Biochemist: The target is the ubiquitin-conjugating enzyme variant MMS2: MSKVPRNFRLLEELEKGEKGFGPESCSYGLADSDDITMTKWNGTILGPPHSNHENRIYSLSIDCGPNYPDSPPKVTFISKINLPCVNPTTGEVQTDFHTLRDWKRAYTMETLLLDLRKEMATPANKKLRQPKEGETF

The starting antibody Fv, numbered sequentially along each chain, is: VH: EVQLVQSGAEVKKPGESLKISCKGSGYTFTNYAIAWVRQMPGKGLEWMGMIIIEELYARYSPSFQGQVTISADKSITTAYLQWSSLKASDTAMYYCARRRLLGSRIEDYWGQGTLVTVSS VL: DIVMTQTPLSSPVTLGQPASISCRSSQSLLVRNGDTYLSWLQQRPGQPPRLLIYKVSNRYSGVPDRFSGSGAGTDFTLKISRVEAEDVGVYYCMQSSILLDTFGGGTKVEIK

Backbone model:
């Protein structure tokens, strides 16, 4: 079976992101709607209930390089967050985060954002002290 | 100046193969898709599919999936529409159009059309 | 699948009078970035289609200002403020909000 190439896969993801997914707890879209390379994307995560992230809106930068989706995107929090999988200086999601570590071509930006949101809600992480809301890296 | 120039009219019999062409000029061919549109005699426009030129990857409307092949040759800036076995119901005008992938997402330049007549 | 429905099927108009063409989609064409990818095309007799309007209301280059588009969500309108003889032809709406573009059935404008 031939693989769907990068740009067509990103067009499919763009369509899904434009329709919305789940209970609207995460979203993503192109940073520049005219960027034909479809490299730079914006992501948003609503902090899960019953956690110290609750009701915060996290902005992320997602970089889908030339080898996406065979290789994972580079993902960086813009909004400050205290989360073990996020570099506390740069905001970059570390490559040992399970979604990036075990990356498969079938994973998507939706997969990644939903998995990060689930990580915020784990027993280990949900009570972590968070930076002031509105601060950025 | 952007132009799409299509190959000339064809008269064919059922069961014959056919490959028609659409040559683009005046723009960076690999930055766009080429869409194909059918118009049966006296009928409206039907979007058949498109090819993303940079990747040479075609996607088809469901009613045309498996019925035609869309391809392209980057080196001569030409897209193709082809049938392995024509039917009388393939009699139509066929247009190619340059399709922007992002931004306005439109077919902004159109070829002149290729009339295909399939009769016994 | 998305269905694009145009009304009327035929619109005979007196020269110099306005024409109004409706297009309805089976689902909203509004996307989360705030855009709506609804276009209008004109096909004069014996000619290929040409783009008139994109993203609901933007006139394409070289299109006279007597053509205007409006609408939102699922309901869209093309208006010709004063129909001229050269406006005879078939008008199509087209959506590209959902991948794999879709045409409406067409509306014939003719002079009575």
């Amino acid at each position: 079976m031939s693989k769907v190439p990068r740009n067509f896969r990103l067009l499919e993801e763009l369509e899904k992101g434009e329709k919305g997914f789940g209970p609207e707890s995460c979203s993503y879209g192109l940073a520049d709607s005219d960027d034909i390379t479809m490299t730079k994307w914006n992501g948003t995560i609503l902090g899960p209930p019953h956690s110290n992230h609750e009701n915060r809106i996290y902005s992320l930068s997602i970089d889908c390089g030339p080898n996406y989706p065979d290789s994972p995107p580079k993902v960086t929090f813009i909004s400050k967050i205290n989360l073990p999988c996020v570099n506390p200086t740069t905001g970059e999601v570390q490559t040992d985060f399970h979604t990036l570590r075990d990356w498969k071509r079938a994973y998507t930006m939706e997969t990644l954002l939903l998995d990060l949101r689930k990580e915020m809600a784990t027993p280990a992480n949900k009570k972590l002290r968070q930076p002031k809301e509105g601060e950025t890296f | 100046e952007v132009q799409l120039v299509q190959s000339g009219a064809e008269v064919k019999k059922p069961g014959e193969s056919l490959k028609i062409s659409c040559k683009g000029s005046g723009y960076t061919f690999t930055n766009y898709a080429i869409a194909w549109v059918r118009q049966m005699p006296g009928k409206g426009l039907e979007w058949m599919g498109m090819i993303i030129i940079e990747e040479l990857y075609a996607r088809y409307s469901p009613s045309f999936q498996g019925q035609v092949t869309i391809s392209a040759d980057k080196s001569i800036t030409t897209a193709y529409l082809q049938w392995s076995s024509l039917k009388a119901s393939d009699t139509a005008m066929y247009y190619c159009a340059r399709r922007r992938l992002l931004g306005s997402r439109i077919e902004d330049y159109w070829g002149q059309g290729t009339l295909v007549t399939v009769s016994s | 699948d998305i269905v694009m429905t145009q009304t009327p099927l035929s619109s005979p108009v007196t020269l110099g009078q306005p024409a109004s063409i409706s297009c309805r989609s089976s689902q909203s064409l509004l996307v989360r970035n705030g855009d709506t990818y609804l276009s209008w095309l004109q096909q004069r007799p014996g000619q290929p289609p040409r783009l008139l309007i994109y993203k609901v209301s933007n006139r394409y280059s070289g299109v006279p200002d007597r053509f205007s588009g409006s609408g939102a969500g699922t309901d869209f309108t093309l208006k010709i403020s004063r129909v001229e003889a050269e406006d005879v032809g078939v008008y199509y709406c087209m959506q590209s909000s959902i991948l794999l573009d879709t045409f409406g059935g067409g509306t014939k404008v003719e002079i009575k």

Structural biologist: Every structure here is predicted, and each binding outcome is computed from those structures rather than measured.

Biochemist: The first round is heavy Y57P, replacing a CDR-H2 tyrosine that rests against target V4, P5 and F8. Can I order it without losing binding?

Structural biologist: No, predicted binding drops sharply. No reliable pose emerges, but proline removes the aromatic ring covering those residues and may also distort the backbone.

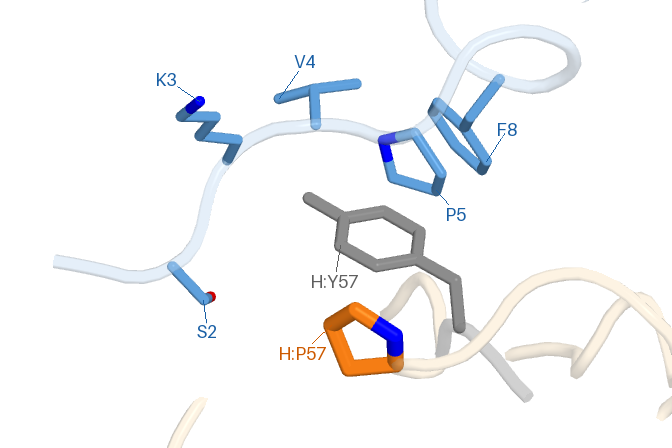
Heavy Y57P overlaid on the earlier pose near target V4, P5 and F8, with the old side chain gray, the new orange and target residues blue. Dashes in these pictures mark polar contacts in a single prediction; a bond that most other predictions lack is treated as absent in the text.

Biochemist: Heavy L102, in CDR-H3, nestles against target L30 and M38. Is L102D a help, a hindrance or neither?

Structural biologist: A major hindrance, by prediction. The variant's placement is uncertain, though burying a charge against two nonpolar side chains is probably costly.

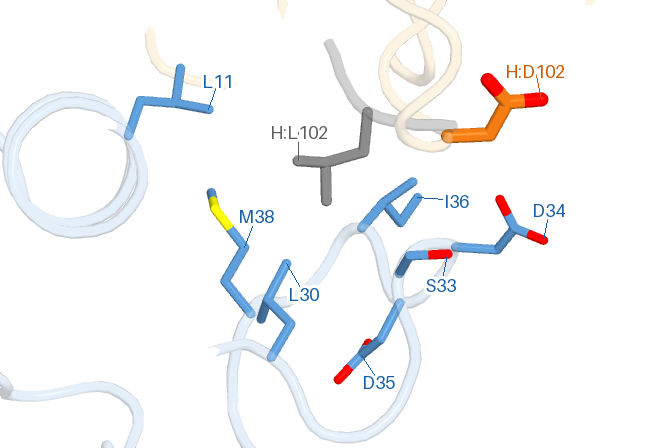
Heavy L102D overlaid on the earlier pose near target L30, I36 and M38.

Biochemist: In CDR-H2, heavy I52 contacts target F8, while heavy E55 lies against target P5 and N7 and hydrogen-bonds to the backbone of N7 and F8. Will I52Y/E55M bind worse?

Structural biologist: Yes, it is modelled as far worse, with no dependable pose. Tyrosine may crowd the site and methionine cannot replace those hydrogen bonds, but their effects aren't separable.

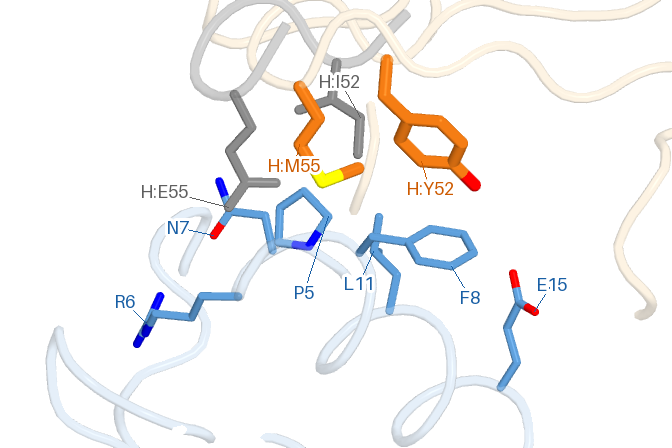
Heavy I52Y/E55M beside target P5, N7, F8 and L11.

Biochemist: Does heavy E55L alone, replacing that same backbone-binding glutamate, lose or gain affinity?

Structural biologist: It loses predicted affinity. Its contacts can't be read reliably, but leucine has no side-chain oxygen to accept hydrogen bonds, a likely cause.

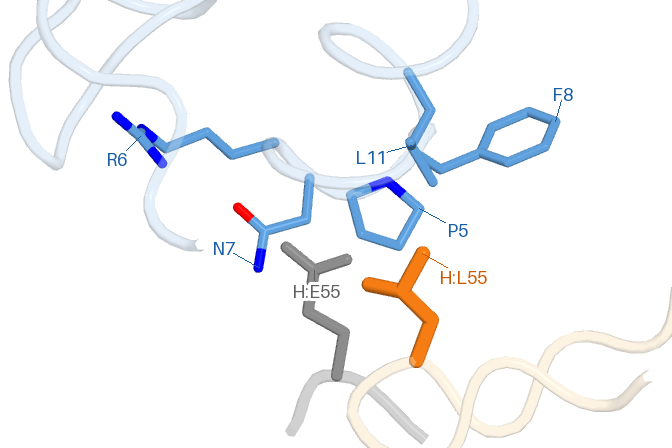
Heavy E55L near target P5, R6, N7 and F8.

Biochemist: Heavy I52L reshapes the side chain touching target F8. Is it expected to enhance or reduce affinity?

Structural biologist: It is expected to enhance it, and becomes the incumbent. Leucine reaches target N7 and L11 as well as F8. Moving the branch one carbon outward seems to fit this helical surface better without adding bulk.

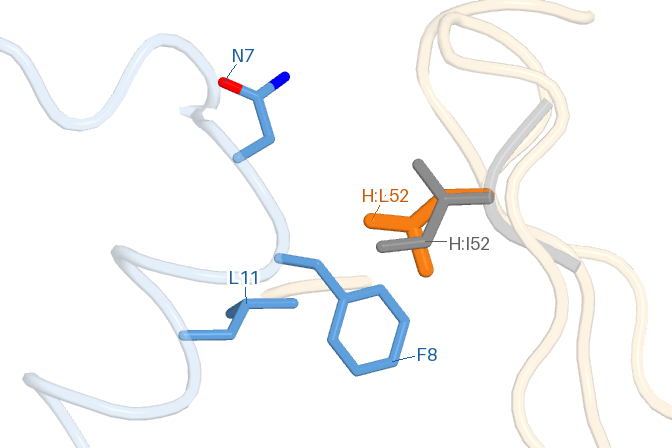
Heavy I52L with target N7, F8 and L11.

Biochemist: Light I98, in CDR-L3, only grazes target E15. Does I98T hold the target more firmly than the incumbent does?

Structural biologist: Yes, more firmly in the prediction, so it is kept. Threonine settles against target E15, although heavy L52 loses contact with target N7. A smaller, polar side chain plausibly makes a better neighbour for glutamate.

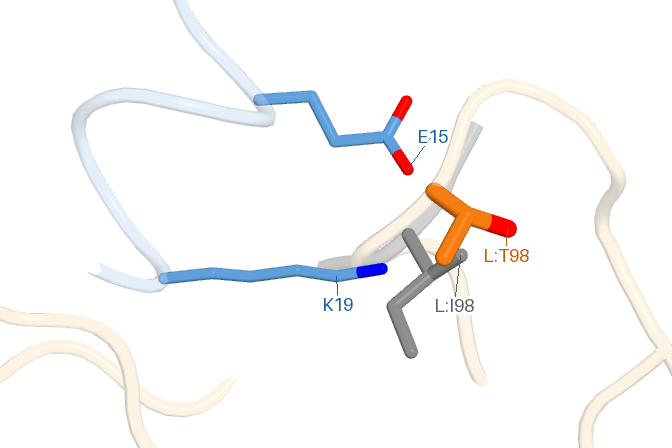
Light I98T with target E15 and K19.

Biochemist: Next comes heavy N31F/light T98W. The CDR-H1 asparagine brushes target I36, and the threonine sits against target E15. Can I order the pair without risking binding?

Structural biologist: No, binding is expected to fall steeply, and no trustworthy pose results. Either large ring might be hard to accommodate, but I can't single one out.

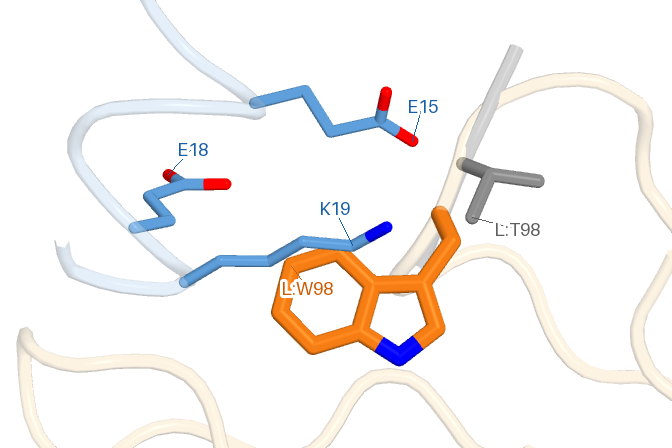
Light T98W near target E15, E18 and K19.

Biochemist: What is your verdict on light Y37F, at a CDR-L1 position that scarcely reaches target E18?

Structural biologist: A predicted help, and it joins the incumbent. Phenylalanine lacks the hydroxyl and still only skims target E18, while light R32 loses its salt bridge to target E24. The contacts don't explain this gain.

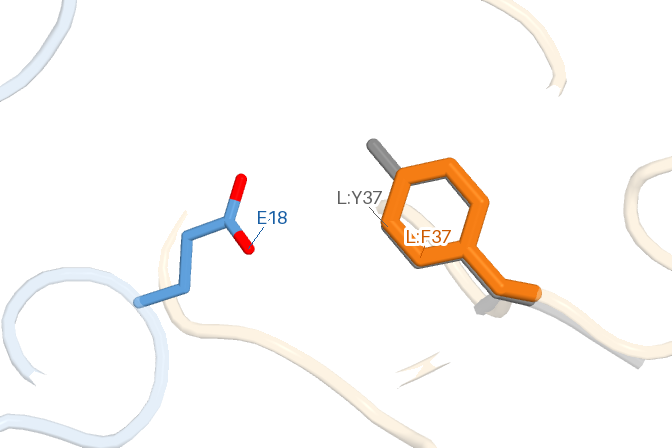
Light Y37F beside target E18.

Biochemist: Heavy E54 in CDR-H2 hardly meets target N7, and heavy L101 in CDR-H3 hardly meets target L11. Is E54S/L101Y going to bind worse?

Structural biologist: No, it is computed to bind better, and both mutations carry forward. Heavy S54 stays marginal to target N7, but heavy Y101 and L102 now press against target L11. Heavy L52 regains target N7, and heavy G103 gains a backbone-to-backbone hydrogen bond with target S33. The ring may fill a gap and steady CDR-H3, though neither mutation is tested alone.

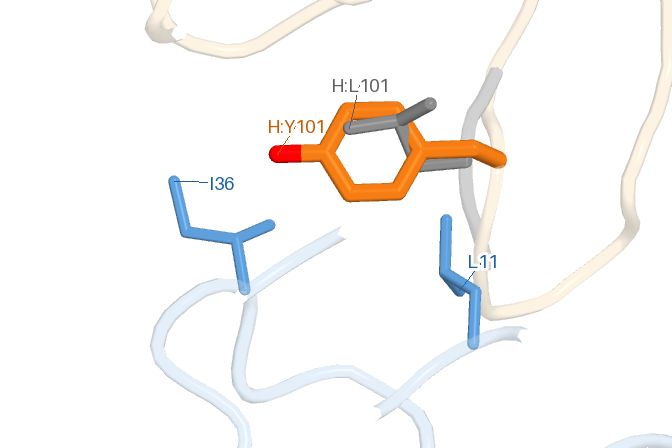
Heavy L101Y with target L11 and I36.

Biochemist: Light V31, in CDR-L1, leans on target E18. Does V31I gain or lose affinity against the incumbent?

Structural biologist: Neither gain nor loss is predicted, so valine stays. Isoleucine touches the same residue, and its extra carbon apparently adds little.

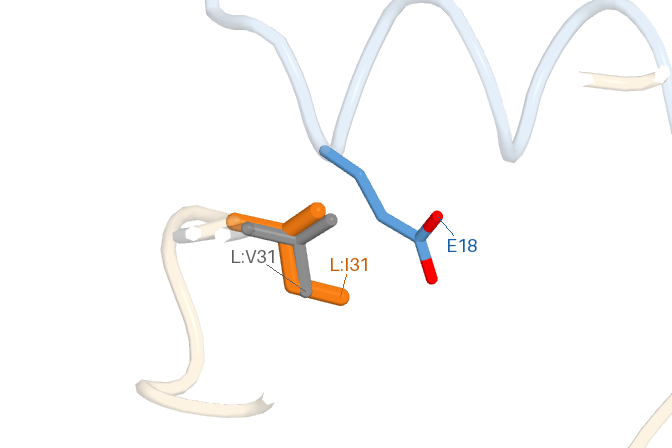
Light V31I beside target E18.

Biochemist: Is light V31L, at that same contact with target E18, enhancing or reducing?

Structural biologist: It is expected to be neither, and valine again stays. Leucine preserves the contact, suggesting that this position tolerates several branched, nonpolar shapes.

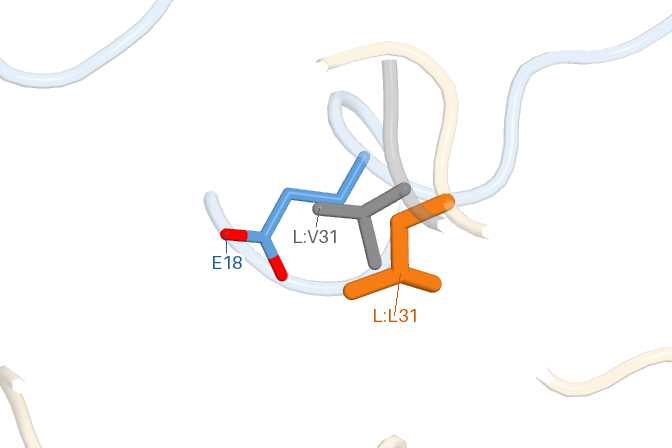
Light V31L beside target E18.

Biochemist: In the incumbent, heavy E55 touches target P5 and N7 and hydrogen-bonds to the backbone of R6, N7 and F8. Does E55L bind more firmly in this setting?

Structural biologist: No, far less firmly by prediction, with no settled pose. Backbone NH groups at the start of a helix often welcome a carboxylate. Leucine can't supply one, which would explain the loss in both backgrounds.

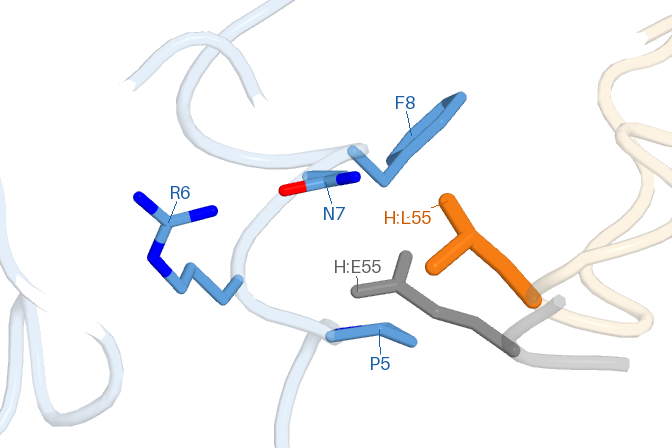
Heavy E55L with target P5, R6, N7 and F8.

Biochemist: Heavy L52 lies against target N7, F8 and L11. Can I order L52F and expect to keep binding?

Structural biologist: No, a large drop is predicted. Phenylalanine retains target F8 and L11 but loses N7. The rigid ring probably fits poorly, consistent with the earlier pair that placed tyrosine here.

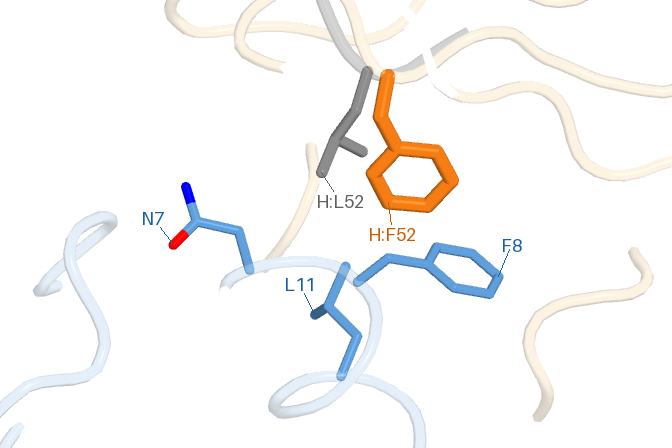
Heavy L52F with target N7, F8 and L11.

Biochemist: Heavy R105, in CDR-H3, forms a salt bridge with target E18. Does R105F help or hinder?

Structural biologist: It greatly hinders modelled binding. Phenylalanine makes only glancing contact with target E18. Light S97 gains a hydrogen bond to target E15, but heavy L102 loses target L11, heavy G103 its bond to target S33, and light R32 its salt bridge to target E24. The charge pair may help position the surrounding loops.

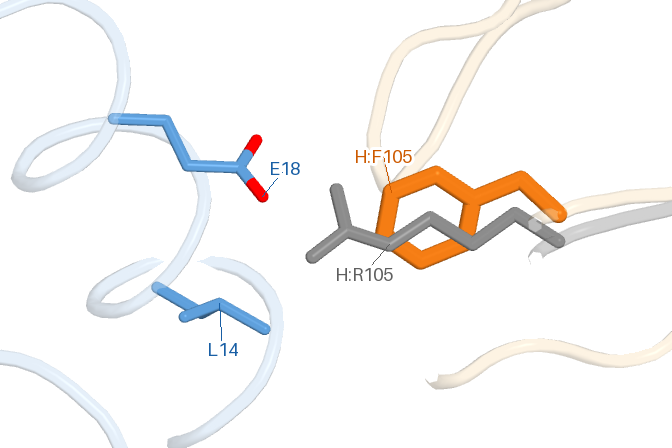
Heavy R105F near target L14 and E18.

Biochemist: Heavy L52D puts an acid where leucine meets target N7, F8 and L11. Will it bind worse?

Structural biologist: Yes, it is predicted to be worse. Aspartate still touches target F8, and both it and heavy S54 hydrogen-bond to target N7. However, it and heavy L102 lose target L11, and heavy E55 loses its bond to the target F8 backbone. The new polar contacts apparently don't repay those losses.

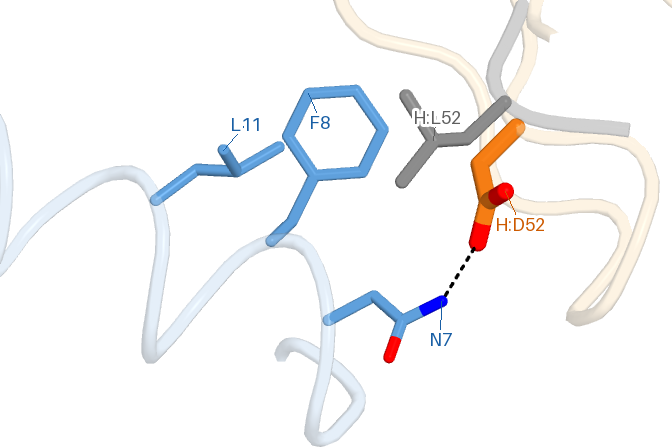
Heavy L52D with target N7, F8 and L11.

Biochemist: Which design ranks highest overall?

Structural biologist: The one carrying heavy I52L/E54S/L101Y and light Y37F/I98T. It has a confidently modelled interface and far better predicted binding than the start: VH: EVQLVQSGAEVKKPGESLKISCKGSGYTFTNYAIAWVRQMPGKGLEWMGMILISELYARYSPSFQGQVTISADKSITTAYLQWSSLKASDTAMYYCARRRYLGSRIEDYWGQGTLVTVSS VL: DIVMTQTPLSSPVTLGQPASISCRSSQSLLVRNGDTFLSWLQQRPGQPPRLLIYKVSNRYSGVPDRFSGSGAGTDFTLKISRVEAEDVGVYYCMQSSTLLDTFGGGTKVEIK

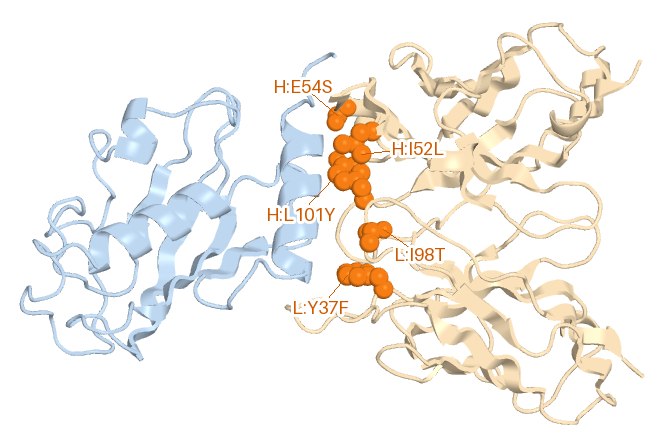
The final complex, with the target pale blue, the binder pale orange and side chains that differ from the start as orange spheres.

Biochemist: What does this target want from a binder?

Structural biologist: The predictions favor nonpolar packing flanked by well-placed charges. On the heavy chain, that means aromatic Y57 over target V4, P5 and F8, leucine at 52 against target F8 and L11, and L102 against target L30 and M38. Heavy Y101 and S54 are favored as a pair. The preferred charges are a carboxylate at heavy 55 for the target backbone from R6 to F8, and arginine at heavy 105 for target E18. Heavy R59 and light R32 also form salt bridges, to target E12 and E24 respectively, though neither is varied.

On the light chain, the predictions favor small, polar threonine at 98 and phenylalanine at 37, while 31 accepts valine, isoleucine or leucine. On the heavy chain, they argue against proline at 57, an acid at 52 or 102, an aromatic ring at 52, and trading the charge at 55 or 105 for a nonpolar side chain.